Changes to a nanobody against the oxidoreductase NdmD

The target was the FAD-binding FR-type domain of the oxidoreductase NdmD from Pseudomonas putida.

Target sequence: PTHYICEVVTRTQETGDINSYWLKPIGYPLPAFSPGMHISITTPEGSIRQYSLVNGPDERESFIIGVKKEIQSRGGSRSMHEDVKVGTQLKVTLPRNGFPLV

Starting nanobody, numbered sequentially along the chain: EVQLVESGGGLVQPGGSLRLSCAASGFTASDYIIHWVRQAPGKGLEWIGRIFSKKKIGYAPSLKSLVTISRDNSKNTLYLQMNSLRAEDTATYYCVRLEFEHSFLLRAHWGQGTTVTVSS

In silico complex, binder last:
């Protein structure tokens, strides 16, 4: 598939302004990916944003992302914090791009 | 200005140990994911591990028993402890700050690297 519908299965507050979200694809196994890759998410606000995958090597059941809410944040990241809870479904693309060589 | 400065590299004998440092400035290191990667001469990048929080430290499986990543928040500095060093660990070691969200391609801040030479 070119995208997944993922369900949020866990939301964890890591800091006062950073949440982590665990996104499990519905109806498909998690595709392979490597450190430094990102996914694109259609946020509740409607914008498409790219979030880095933060999975450890053994965390292969869900995509894991961190989302930082800045005071000046508008749209995407704010809507992730405000409107995304356990059970929310999100449109998510396949993982792309690893660490860039310089 | 966001900066990462690696230090602690040098010449070390096989079987030895070395602790590398990554001094962060311009941001609070505990608010970001910091990766350690390395590049041996003539080779591609090899991911070593990363730290986000005390509970979210992960390592490449092949290196898991040989390395430890830690952070000293009072010094805004990350460490990579390496043990039982082998000639194949000779490389330039980098710490890398990945953004949680990026607006273009993957956005990362890289240090200049510190070189470790394991001579037999």
């Amino acid at each position: 598939p070119t995208h997944y519908i993922c369900e949020v299965v866990t939301r964890t507050q890591e800091t006062g302004d950073i949440n982590s979200y665990w996104l499990k694809p519905i109806g498909y196994p998690l595709p392979a990916f490597s450190p430094g890759m990102h996914i694109s998410i259609t946020t509740p606000e409607g914008s498409i944003r790219q979030y880095s995958l933060v999975n450890g090597p053994d965390e292969r059941e869900s995509f894991i992302i961190g989302v930082k809410k800045e005071i000046q944040s508008r749209g995407g990241s704010r809507s992730m914090h405000e409107d995304v809870k356990v059970g929310t479904q999100l449109k998510v693309t396949l993982p792309r791009n690893g660490f860039p060589l310089v | 200005e966001v900066q990462l400065v690696e230090s602690g590299g040098g010449l070390v004998q096989p079987g030895g140990s070395l602790r590398l440092s990554c001094a962060a400035s311009g941001f609070t290191a505990s608010d970001y994911i910091i990766h350690w990667v390395r590049q041996a001469p003539g080779k591609g990048l090899e991911w070593i591990g990363r730290i986000f929080s005390k509970k979210k430290i992960g390592y490449a499986p092949s290196l898991k028993s040989l390395v430890t990543i830690s952070r000293d928040n009072s010094k805004n500095t990350l460490y990579l402890q390496m043990n039982s060093l082998r000639a194949e660990d000779t490389a330039t070691y980098y710490c890398v700050r990945l953004e949680f969200e990026h607006s273009f391609l993957l956005r990362a801040h890289w240090g200049q690297g510190t070189t470790v030479t394991v001579s037999s």

All structures and binding outcomes described here were computed, and none was measured.

The first design made the binder change F100L and scored below the start. Leucine in this CDR3 position still lay against target I18 and G66 and kept the backbone hydrogen bond with target S52, so the local contacts did not explain the drop. Losses elsewhere, including the hydrogen bond from binder Y32 to target K68, may have mattered. The starting sequence remained the working design.

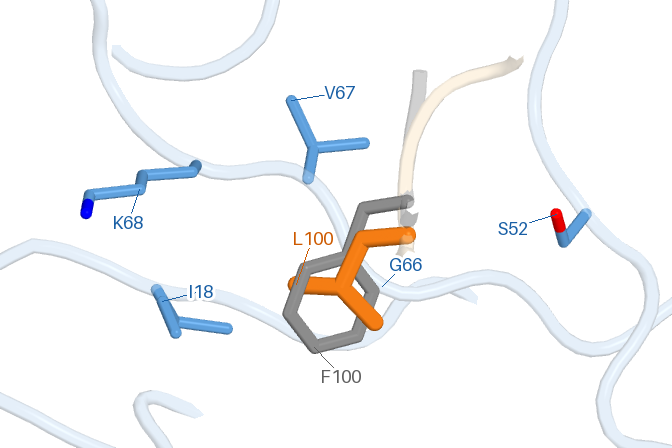
F100L is shown near target I18, S52 and G66, with the old side chain gray, the new one orange and target residues blue. These views use one predicted model apiece and draw its polar contacts as dashes; the text counts only contacts that most of the models share.

F52L+E99P+H102Y was expected to be a stronger binder and became the working design. In CDR2, L52 kept the contact with target E14 and added target V54. P99 retained a backbone hydrogen bond to target S52 and reached target F99. Y102 gave up histidine's hydrogen bond to target H38 but stayed against that ring and extended to target G98 and F99. Broader nonpolar contact may have helped, though no single change could be credited.

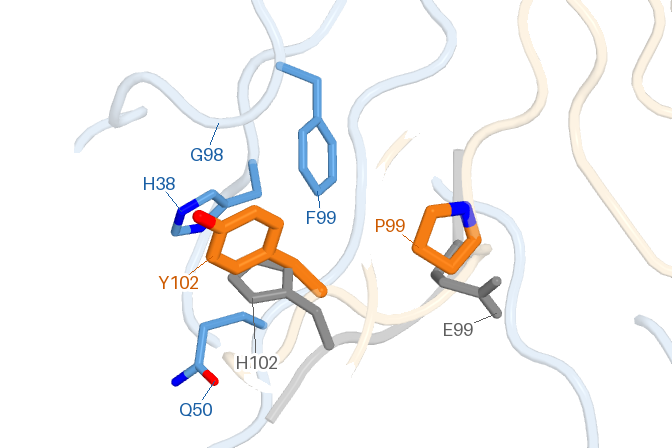
H102Y+E99P is shown with target H38, Q50, G98 and F99.

Y102N was expected to hurt and was dropped. Asparagine made hydrogen bonds to target H38 and S52 but no longer reached target G98, and binder D31 lost its salt bridge to target K68. The new polar bonds apparently did not make up for the broad surface of an aromatic ring.

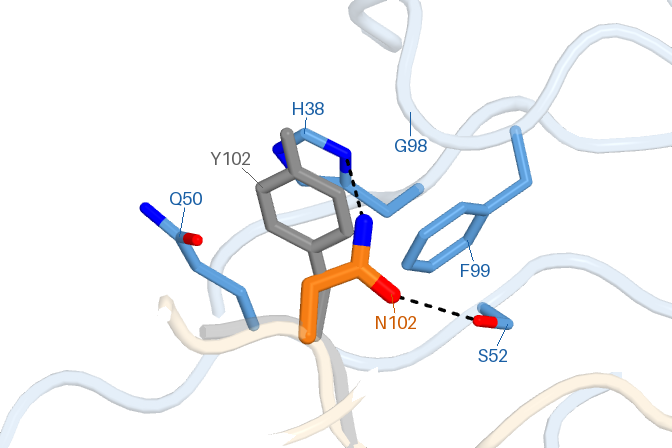
Y102N is shown with target H38, S52, G98 and F99.

I33L+F100L scored above the working design, and both changes were carried forward. L33 in CDR1 touched target V54, as isoleucine had. L100 held on to target I18 and G66 but lost target K68, while binder R50 gained a hydrogen bond to the backbone of target N55. Since F100L alone had scored below the start, either I33L compensated for it or the intervening changes had altered its effect.

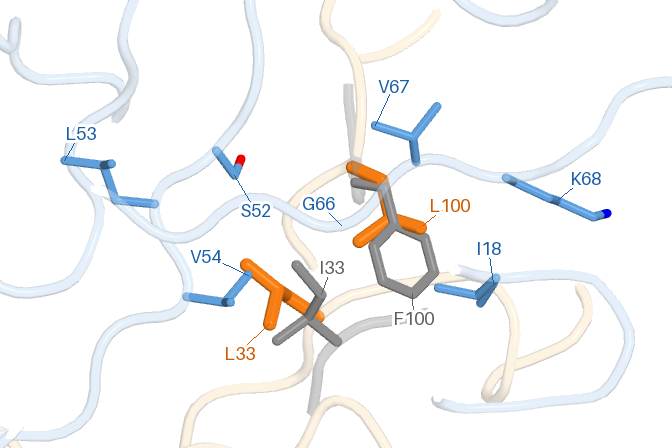
I33L+F100L is shown with target I18, V54, G66 and K68.

With S30T, the design was superior by the score and became the working design. Serine had only grazed target I18, and threonine, larger by a methyl group, only grazed target T15 and I18. Such faint contacts explained little. The benefit may have been indirect, as binder W47 now met target L101 and binder K56 met target W22.

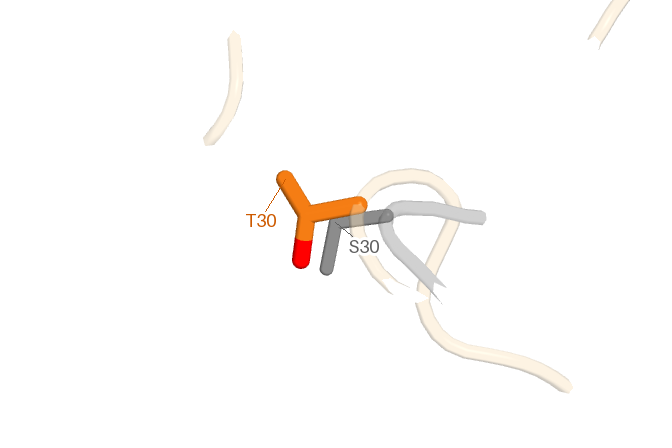
S30T is shown with no target residue near enough to be drawn.

V96W+E101D was probably inferior by the score and was not kept. Valine had scarcely reached target F99, whereas tryptophan covered target P35, G36, F99 and L101. The shorter D101 kept the salt bridge to target R49 but lost glutamate's close packing there and its hydrogen bond to target S77. That loss may have outweighed the added surface, or the bulky tryptophan may have carried its own cost.

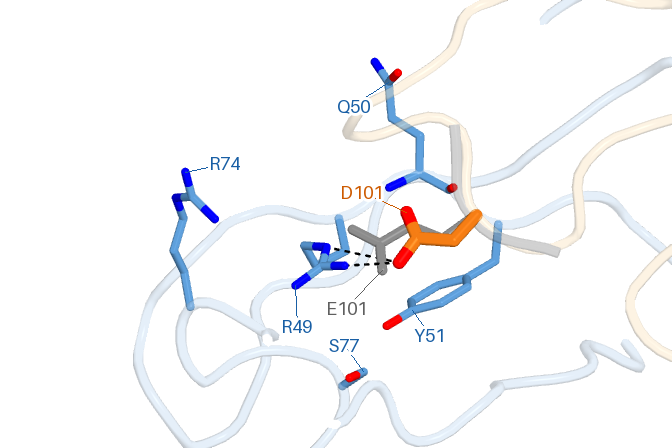
E101D is shown with target R49, Y51 and S77.

By the model, K55S+E101Y was less likely to bind, so the working design stood. S55 made a hydrogen bond to target E14 in place of lysine's bond to the backbone of target Q13. Y101 only brushed the surface, giving up the salt bridge to target R49 and the hydrogen bond to target S77. Removing the acid opposite an arginine was a plausible cause, though it was not tested alone.

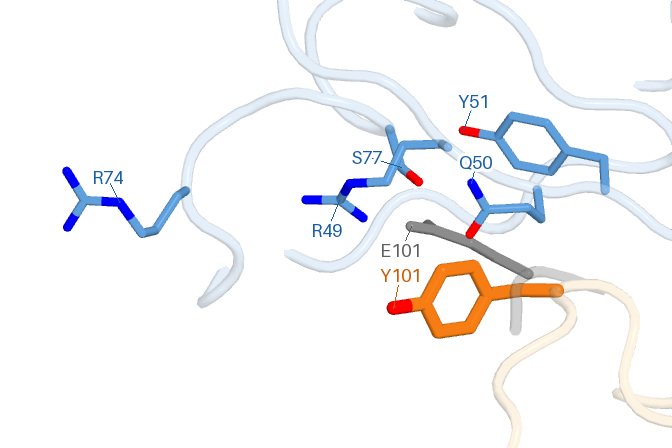
E101Y is shown with target R49, Q50, Y51 and S77.

K55R+L98Q was expected to help, and both changes joined the working design. R55 bonded to the backbone of target Q13, as lysine had. Binder L98 had rested on target F99, whereas Q98 lay against target G36 and S52 and made hydrogen bonds to both, the first through the target's backbone. An amide can both donate and accept hydrogen bonds, which may suit this polar spot, but its effect was not separated from the arginine's.

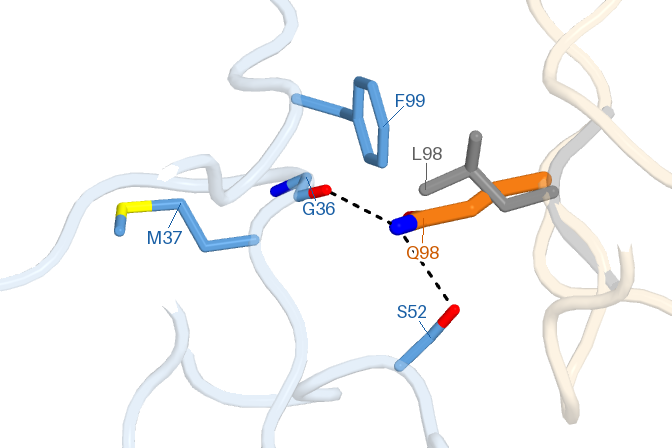
L98Q is shown with target G36, S52 and F99.

K56L+Y102P+A108I scored about level with the working design and was not adopted. L56 stayed on target W22 and V54 but lost lysine's salt bridge to target E59. P102, lacking a backbone NH, lost the hydrogen bond with target Q50. I108 settled against target F99 and L101, where alanine had hardly made contact. Gains and losses may have cancelled.

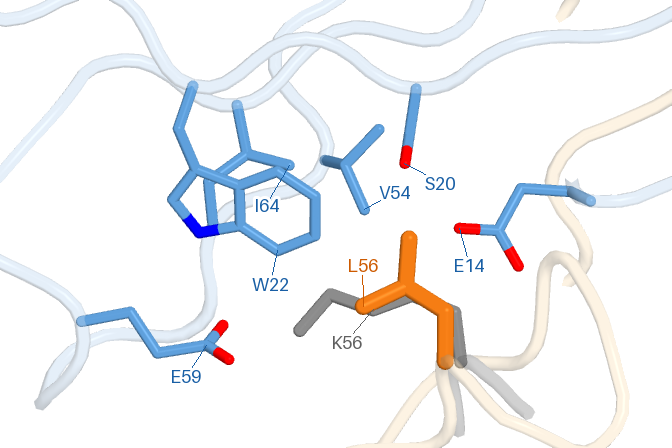
K56L is shown with target E14, W22, V54 and E59.

R50Y+L100N+E101L was expected to be a far weaker binder and was discarded. Y50 kept the hydrogen bond to the backbone of target V54 but lost the salt bridge to target E59. The binder shifted on the target: N100 left target I18 and G66 for the area around target H38, while L101 lost the salt bridge to target R49 and moved onto target G66. The loop may have rearranged to keep a nonpolar side chain on that patch.

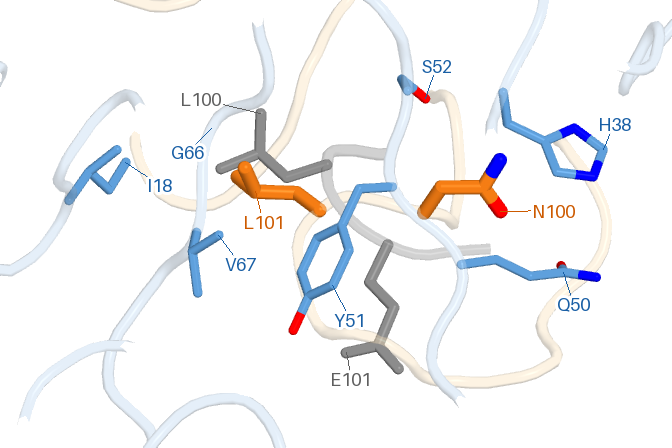
L100N+E101L is shown with target I18, H38, S52 and G66.

R50W scored below the working design, so arginine stayed. Tryptophan spread over target V54, N55 and G56 but made neither the salt bridge to target E59 nor the hydrogen bond to the backbone of target V54. This single change suggested that arginine's polar contacts were worth more than extra surface.

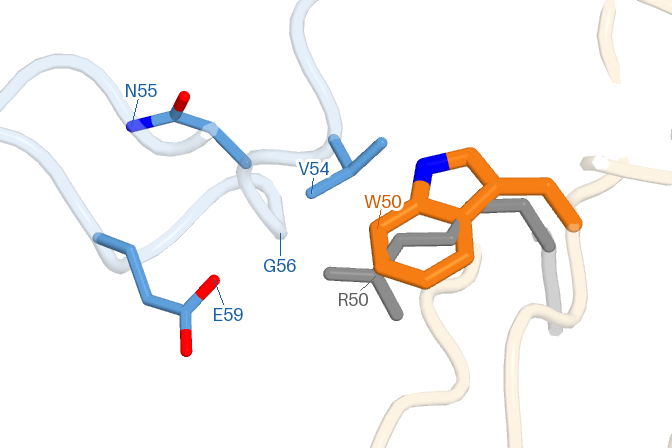
R50W is shown with target V54, N55, G56 and E59.

L52T+K56E+L100G was far less likely to bind, by the model, and was set aside. The binder could not be placed reliably, so its new contacts were unknown. The changes removed leucines that had covered target V54, I18 and G66, and put a negative charge where lysine had paired with target E59. Any of these could have contributed.

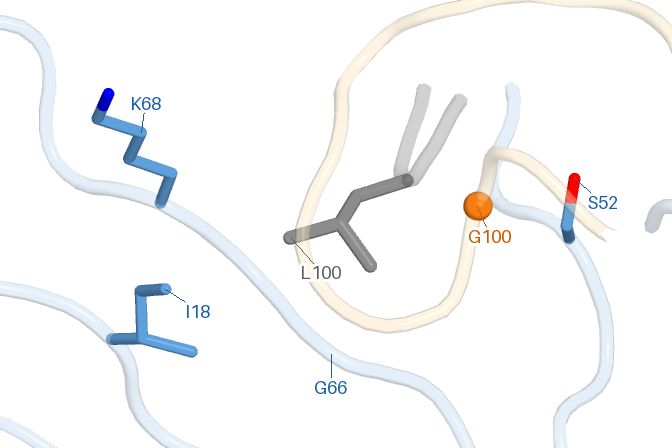
L100G is shown with target I18, S52, G66 and K68.

L33M+H35I was inferior by the score and was not retained. M33 preserved the contact with target V54, but I35 lost histidine's contact with target L101 and only skimmed target F99. Binder K56 also came away from target W22. A poorer fit around CDR1 was possible, but neither change could be singled out.

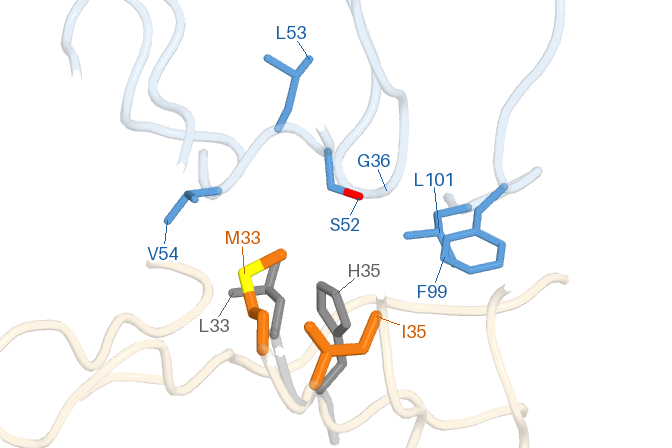
L33M+H35I is shown with target V54, F99 and L101.

R50L+L100S scored far below the working design and was rejected. L50 still touched target V54 but lost arginine's hydrogen bond and salt bridge. As the binder shifted, the small, polar S100 left target I18 and G66 for target K68 and E70 and lost the backbone bond with target S52. Two anchors seemed to have been removed together.

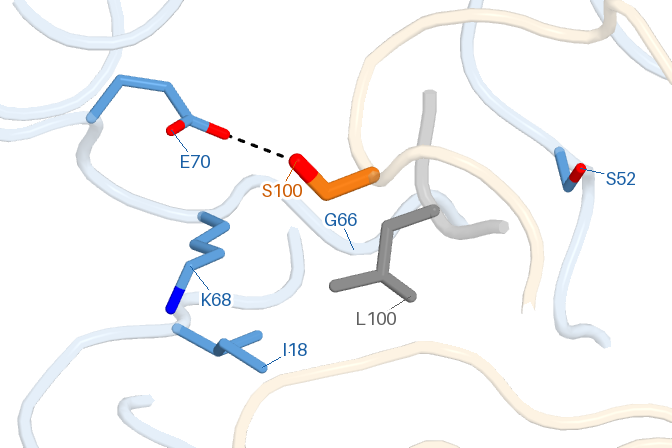
L100S is shown with target I18, G66, K68 and E70.

The best design overall carried S30T+I33L+F52L+K55R+L98Q+E99P+F100L+H102Y. It scored far above the start, and its interface was predicted with confidence.

Final sequence: EVQLVESGGGLVQPGGSLRLSCAASGFTATDYLIHWVRQAPGKGLEWIGRILSKRKIGYAPSLKSLVTISRDNSKNTLYLQMNSLRAEDTATYYCVRQPLEYSFLLRAHWGQGTTVTVSS

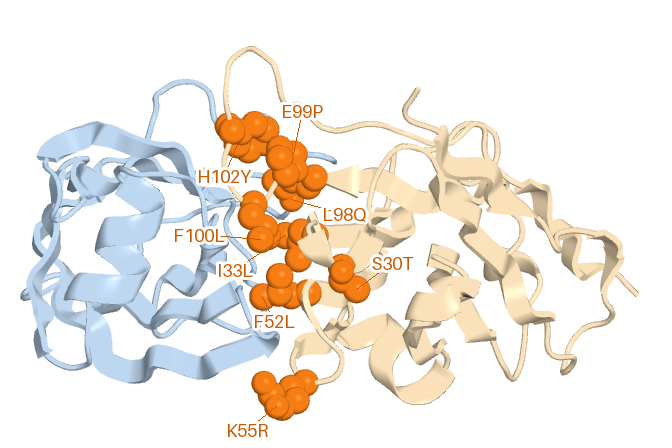
The whole final complex is shown with the target pale blue, the binder pale orange and side chains that differ from the start as orange spheres.

The predictions favored a CDR3 whose backbone paired with target Q50 and S52, with a sizeable nonpolar side chain at binder position 100 against target I18 and G66, glutamate at 101 facing target R49, and tyrosine at 102 beside target H38. They also favored arginine at binder position 50, which shared target E59 with binder K56. Binder L33 and L52 around target V54, along with binder R55, Q98 and P99, were supported only in combinations, whereas S30T was favored on its own for unclear reasons.

The changes to avoid, by these predictions, were replacing binder R50, shrinking Y102 to asparagine and, on the evidence of combined changes, removing the charge at position 101 or making position 100 tiny or polar. Added contact surface did not reliably repay the loss of a salt bridge.